# Shaping a helical minibinder against a Caulobacter HEPN domain protein

The target is a HEPN domain-containing protein from Caulobacter. Its site is a mostly helical surface, with hydrophobic side chains bordered by charged ones, and the binder is a 66-residue protein that lays two helices against it.

Target sequence: MLARHPEGARYFLAIAIELALKAYLLDRGISDDWNRVYLRHDLVKALRFARRAGFTDGPAKLPELAALLSPYYTVHAISQMSAETLGSVCWVGACTTVRALIDAVVEAAGADARREGEA

Starting binder: MKKKKKAKLKFAEEVLDFSEEFLEFLEEIEEEDDEEEKEEDKKKLKVFMRKFKRLFKKVKRFMEDD

A model of the two together, with the target as the first chain:
């Protein structure tokens, strides 16, 4: 068993994606209860619903990253990703993608707050 | 509502910061040949694992209550 298991970091990336997308949906009026029942941990579905709710400025690489992680994340099996699959990803680059996602969601919420205040 | 959204985003950033730092640390130590640096890296690894456990306990608050 290697003491250097990046699996936790990869798991946290998936968590960050889910939290950011669900934060966007909550901001658009979709409740946490709805998200729990219909989205659960499905990152691809969460991204699809965020886009339908108006999230158009997400990072270009997010759909690919979500599609990669979602099958393993939904069944708590990030540790079971193959070495070939893991090697195909620049994980530091994946962090950049997730940070861009968080930044885009924060910006969308800020724009809405300014618009409400001006009305 | 806005407090719950902000809490989710703050925690998302917190776990992302951990992941980025840890992955960069793991890449850095792969290139080490110095035995003294390996011993210091073991101490840093323990700190990362302590942070991971703390953050993992908080995940329940944001993910599994749903």
């Amino acid at each position: 068993m290697l003491a250097r298991h990046p699996e936790g970091a990869r798991y946290f990336l998936a968590i960050a994606i889910e939290l950011a997308l669900k934060a966007y949906l909550l901001d658009r009026g979709i409740s946490d209860d709805w998200n729990r029942v219909y989205l659960r941990h499905d990152l691809v579905k969460a991204l699809r619903f965020a886009r339908r709710a108006g999230f158009t400025d997400g990072p270009a690489k997010l759909p690919e990253l979500a599609a990669l992680l979602s099958p393993y994340y939904t069944v708590h099996a990030i540790s079971q990703m193959s070495a070939e699959t893991l090697g195909s990803v620049c994980w530091v680059g994946a962090c950049t993608t997730v940070r861009a996602l968080i930044d885009a969601v924060v910006e969308a919420a800020g724009a809405d707050a300014r618009r409400e205040g001006e009305a | 509502m806005k407090k719950k959204k902000k809490a989710k985003l703050k925690f998302a950033e917190e776990v992302l910061d951990f992941s980025e730092e840890f992955l960069e640390f793991l890449e850095e130590i792969e290139e080490e040949d110095d035995e003294e640096e390996k011993e210091e890296d073991k101490k840093k690894l323990k700190v990362f694992m302590r942070k991971f456990k703390r953050l993992f306990k908080k995940v329940k608050r944001f993910m599994e209550d749903d």

All structures and outcomes here are computed, and none has been tested by experiment. Each step makes its substitutions in the binder, starting from the best design so far.

## Step 1: K4Q and F56Y

The K4Q/F56Y variant, set against the starting design, is predicted to be an equivalent binder. Q4 gives up a salt bridge to the target's D32 and only grazes it, while Y56 rests on target Y11 and F12 as the phenylalanine does. Neither substitution is kept.

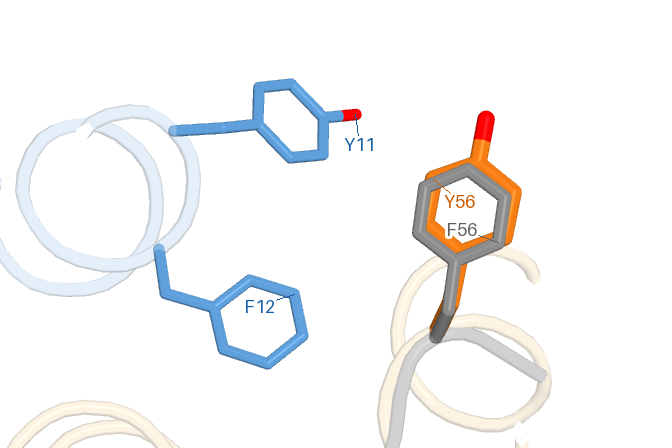
F56Y beside target Y11 and F12, with the old side chain gray, the new one orange and the target's residues blue. Dashes in these pictures mark polar contacts in a single prediction; some don't hold up in repeat predictions, and the text doesn't count them.

## Step 2: L16N and S19I

L16N with S19I produces far looser predicted binding, and the starting design stays. Binder L16 lies against target C95, V98 and R99, and binder S19 hydrogen-bonds to the backbone of target A9. The variant cannot be placed reliably. A polar asparagine in a greasy site is a plausible cause, though isoleucine may also crowd position 19.

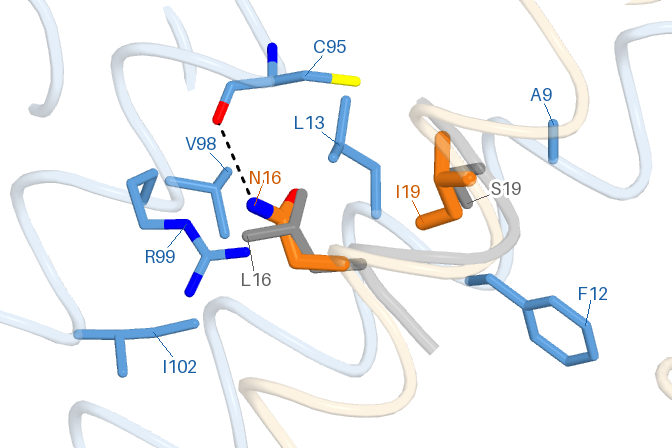
L16N and S19I with target A9, L13, C95, V98 and R99.

## Step 3: K5I, V15L and F52Y

The thing to know about K5I, V15L and F52Y is that together they strengthen the modelled interaction. I5 loses a salt bridge to target D27 but sits against that residue and its neighbour L26. Binder L15 keeps target F12 and exchanges A16 for I15, and binder Y52 keeps the same partners. Better hydrophobic packing may explain the gain, though no substitution is isolated. All three carry forward.

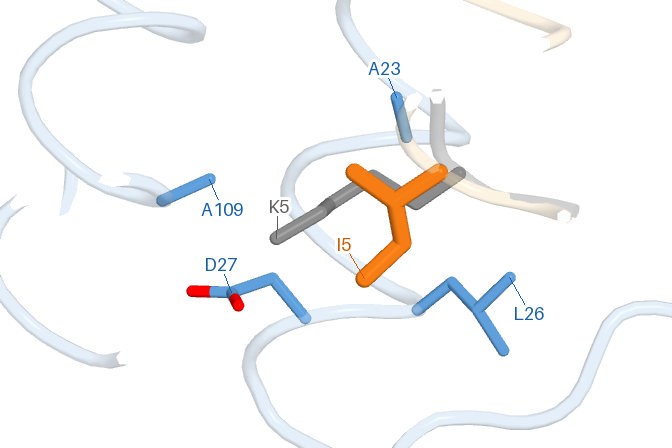
K5I with target A23, L26, D27 and A109.

## Step 4: A12L, F18M and F62L

Predicted binding after A12L, F18M and F62L is far worse than that of the best design so far. No dependable pose emerges, and the set is dropped. Binder A12 nestles among target A16, L19 and I102, where leucine probably lacks room. Removing the aromatic rings that meet target F12 and L19 may add to the damage.

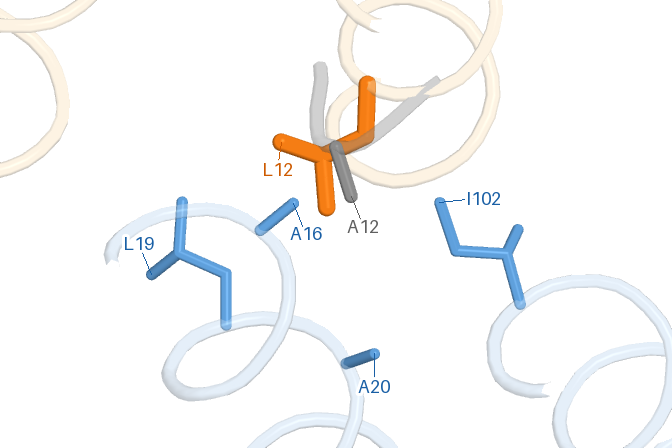
A12L among target A16, L19, A20 and I102.

## Step 5: F18L, L23I and L55Q

The F18L/L23I/L55Q variant is predicted to be a weaker binder and is set aside. I23 keeps target A9 and swaps P6 for W91. Binder L18 and Q55 still touch target F12, but one is smaller than before and the other polar, so they may cover that ring less well.

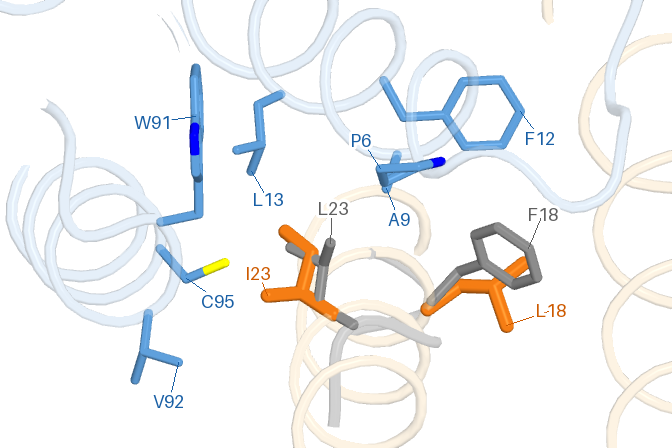
L23I and F18L with target P6, A9, F12 and W91.

## Step 6: L15E and D66P

L15E with D66P gives looser computed binding, so neither is kept. E15 still meets target F12 and I15, which probably means stripping water from a carboxylate against a hydrophobic surface. At the binder's tail, proline loses the backbone hydrogen bond and packing that D66 makes with target R36.

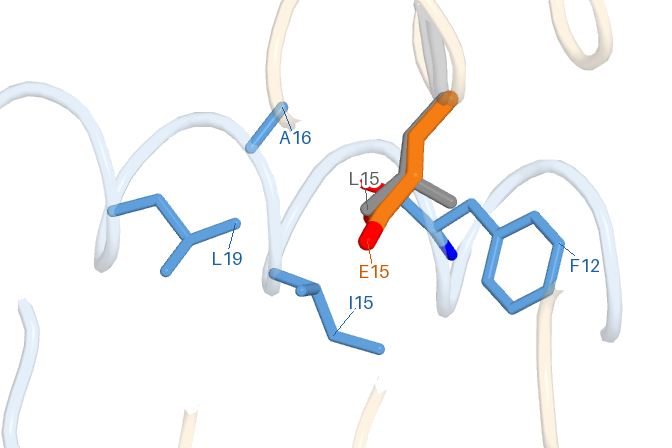
L15E with target F12, I15, A16 and L19.

## Step 7: K8D, F11L and S19V

Together, K8D, F11L and S19V leave the predicted interaction about where it is. V19 trades the serine's hydrogen bond for wider packing on target A9, F12, L13 and C95, and binder L11 stays on target L19. The salt bridges from binder position 8 to target D32 and from binder E13 to target R99 disappear. Gains and losses may cancel, or each may be small. The step 3 design stands.

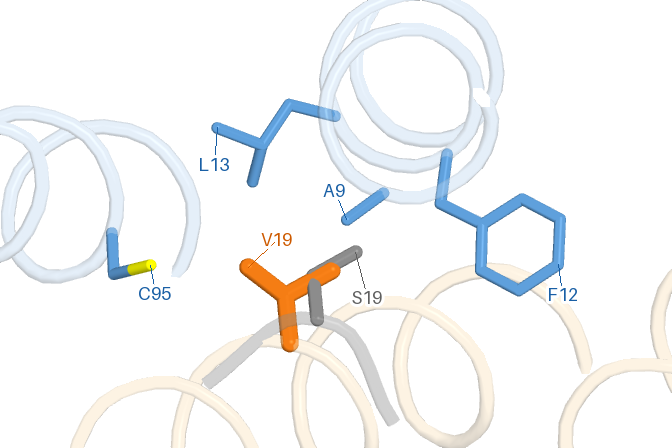
S19V with target A9, F12, L13 and C95.

## Step 8: L23F and D66S

Binding after L23F and D66S is predicted to be better than that of the best design so far. The leucine touches target P6 and A9, whereas the phenylalanine spreads across A9, R10, L13, W91 and C95, and binder F22 picks up target P6. S66 loses the hydrogen bond to target R36 and only brushes the surface. The broad ring is therefore the likelier source of the gain, although it is not tested alone. Both substitutions carry forward.

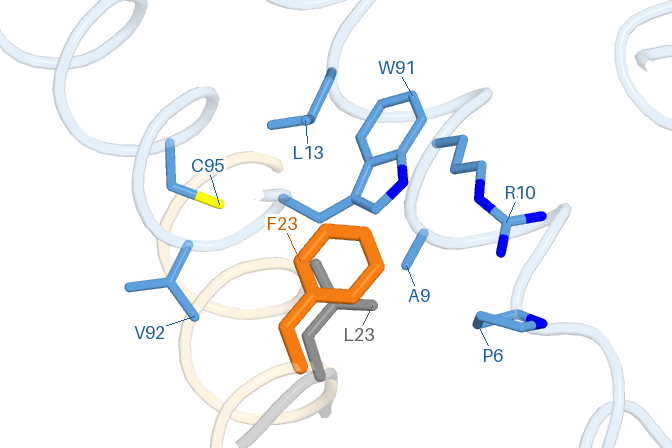
L23F with target P6, A9, R10, L13, W91 and C95.

## Step 9: F11L and L16F

Set against the step 8 design, the F11L/L16F variant is a weaker binder in the prediction and is dropped. Both side chains keep their partners, but binder E13 and D17 lose their salt bridges to target R99. Since F11L also appears in the neutral step 7, suspicion falls on the bulkier F16, which may disturb that arginine.

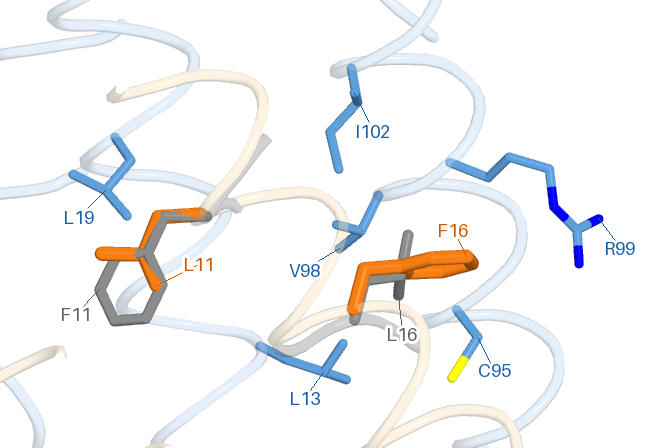
L16F and F11L with target L19, C95, V98, R99 and I102.

## Step 10: L15K, F23M and D65E

L15K, F23M and D65E produce looser modelled binding and are not kept. K15 loses target I15 and brings a charge beside target F12. M23 retains most of the ring's partners but misses target C95, and E65 gives up a glancing contact with target R36. Read with step 6, this suggests that position 15 suits neither sign of charge.

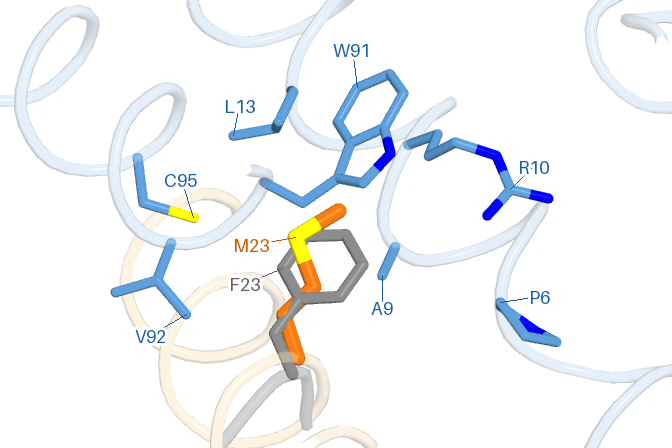
F23M with target A9, R10, L13, W91 and C95.

## Step 11: I5F, F23A and M63V

The combination of I5F, F23A and M63V weakens the predicted interaction and is discarded. F5 reaches target A23, V105 and A109, and V63 stays on target H41, but alanine at binder position 23 makes no lasting contact. Vacating the patch around target W91 probably costs more than the new packing returns.

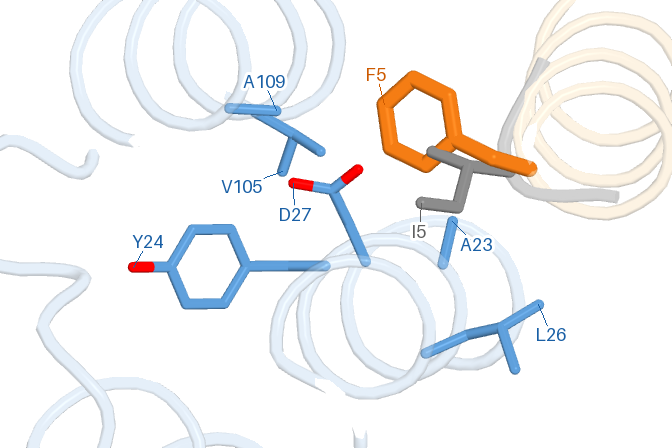
I5F with target A23, L26, D27, V105 and A109.

## Step 12: E14Q, S19A and F56H

Computed binding after E14Q, S19A and F56H is on par with that of the best design so far, which stays. Position 14 has no stable partner either way. A19 still lies on target A9 and L13, so the serine's hydrogen bond looks dispensable, as in step 7. H56 leaves target Y11 and only skims F12.

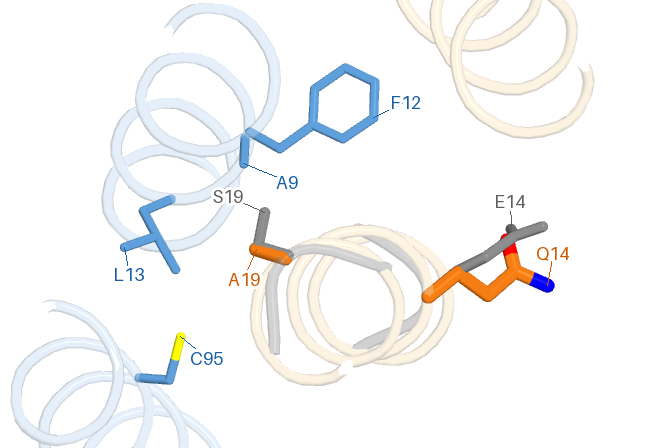
S19A and E14Q with target A9, F12, L13 and C95.

## Step 13: M49Q and F56H

The M49Q/F56H variant is expected to be an equivalent binder and is not adopted. Binder M49 has no settled contact, and glutamine merely brushes the target's N-terminus. Histidine again gives up target Y11 at no apparent cost, suggesting that position 56 is peripheral.

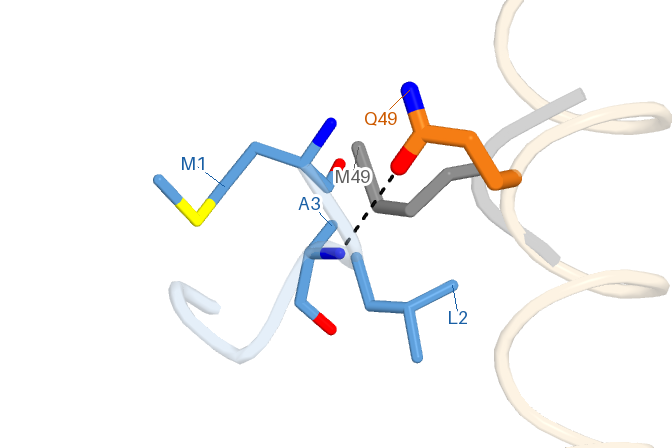
M49Q with target M1, L2 and A3.

## Step 14: K8H, E13R and V47D

K8H, E13R and V47D produce equivalent predicted binding, and none is kept. H8 loses the salt bridge to target D32 but adds packing on target L26. R13 puts a like charge near target R99 while pairing with target D103, which may compensate. Position 47 stays out of steady contact.

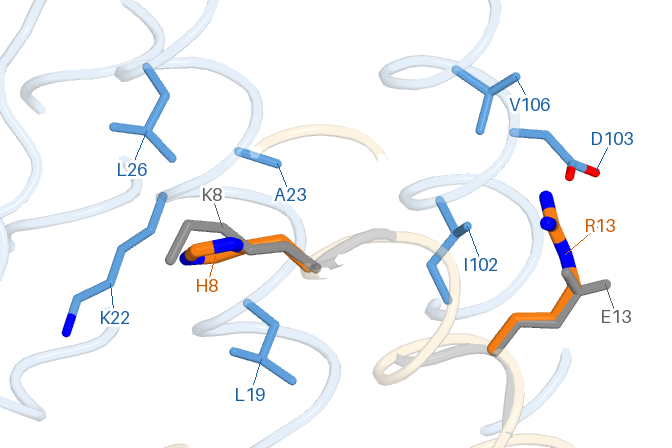
K8H and E13R with target L19, A23, L26 and D103.

## Step 15: K8H and F56H

K8H with F56H leaves the modelled interaction essentially unchanged, so the step 8 design remains. H8 again lies along target L19, A23 and L26 without the lysine's salt bridge, and H56 again loses target Y11. Neither lost contact seems to bear much load.

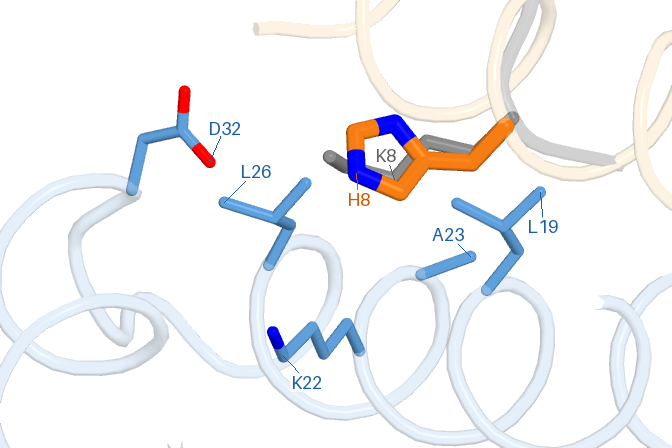
K8H with target L19, A23, L26 and D32.

## Step 16: L9D and A12G

Predicted binding after L9D and A12G is far worse, and the variant, which finds no reliable placement, is dropped. Binder L9 sits among target A20, A23, V105 and V106, a hydrophobic setting ill suited to aspartate. Glycine removes the methyl that meets target A16, L19 and I102, and tends to loosen a helix. Either could explain the collapse.

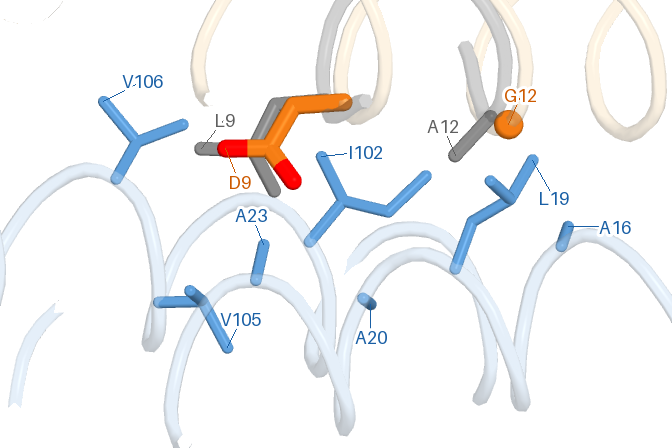
L9D and A12G laid onto the earlier design's pose, with target A16, L19, A20, A23, I102, V105 and V106.

## The final design

The best design overall comes from step 8. It carries K5I, V15L, L23F, F52Y and D66S, has a confidently modelled interface, and is predicted to bind far better than the start.

Final binder: MKKKIKAKLKFAEELLDFSEEFFEFLEEIEEEDDEEEKEEDKKKLKVFMRKYKRLFKKVKRFMEDS

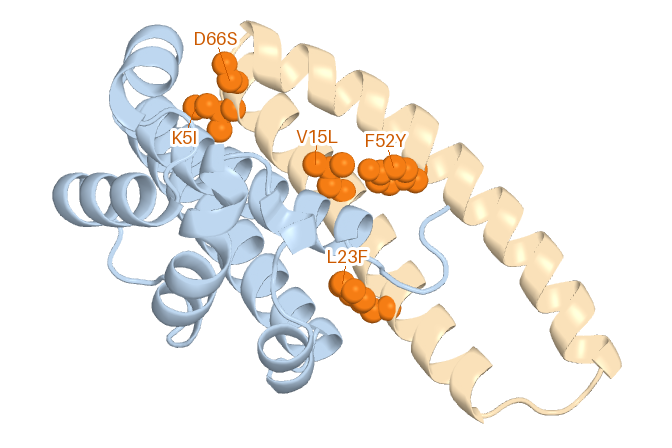
The final complex, with the target pale blue, the binder pale orange and the side chains that differ from the start as orange spheres.

## What this target wants from a binder

The predictions favor a hydrophobic stripe along the binder's first helix, with each side chain sized to its place. Because substitutions come in groups, the individual preferences are inferences. They point to leucine at 9 against target V105 and V106, a small alanine at 12, leucine at 15 over target F12 and I15, leucine at 16 beside target V98, and phenylalanine at 23 reaching target L13, W91 and C95. Binder F18, Y52 and L55 complete the cover over target F12.

Binder E13, D17 and E20 pair with target R99, though the first of these bridges appears expendable. Position 19 accepts serine, alanine or valine, and positions 4, 8, 14, 47, 49 and 56 tolerate the substitutions tried. The predictions argue against charged or polar side chains at 9, 15, 16 and 55, extra bulk at 12 or 16, glycine at 12, and giving up the rings at 18 and 23.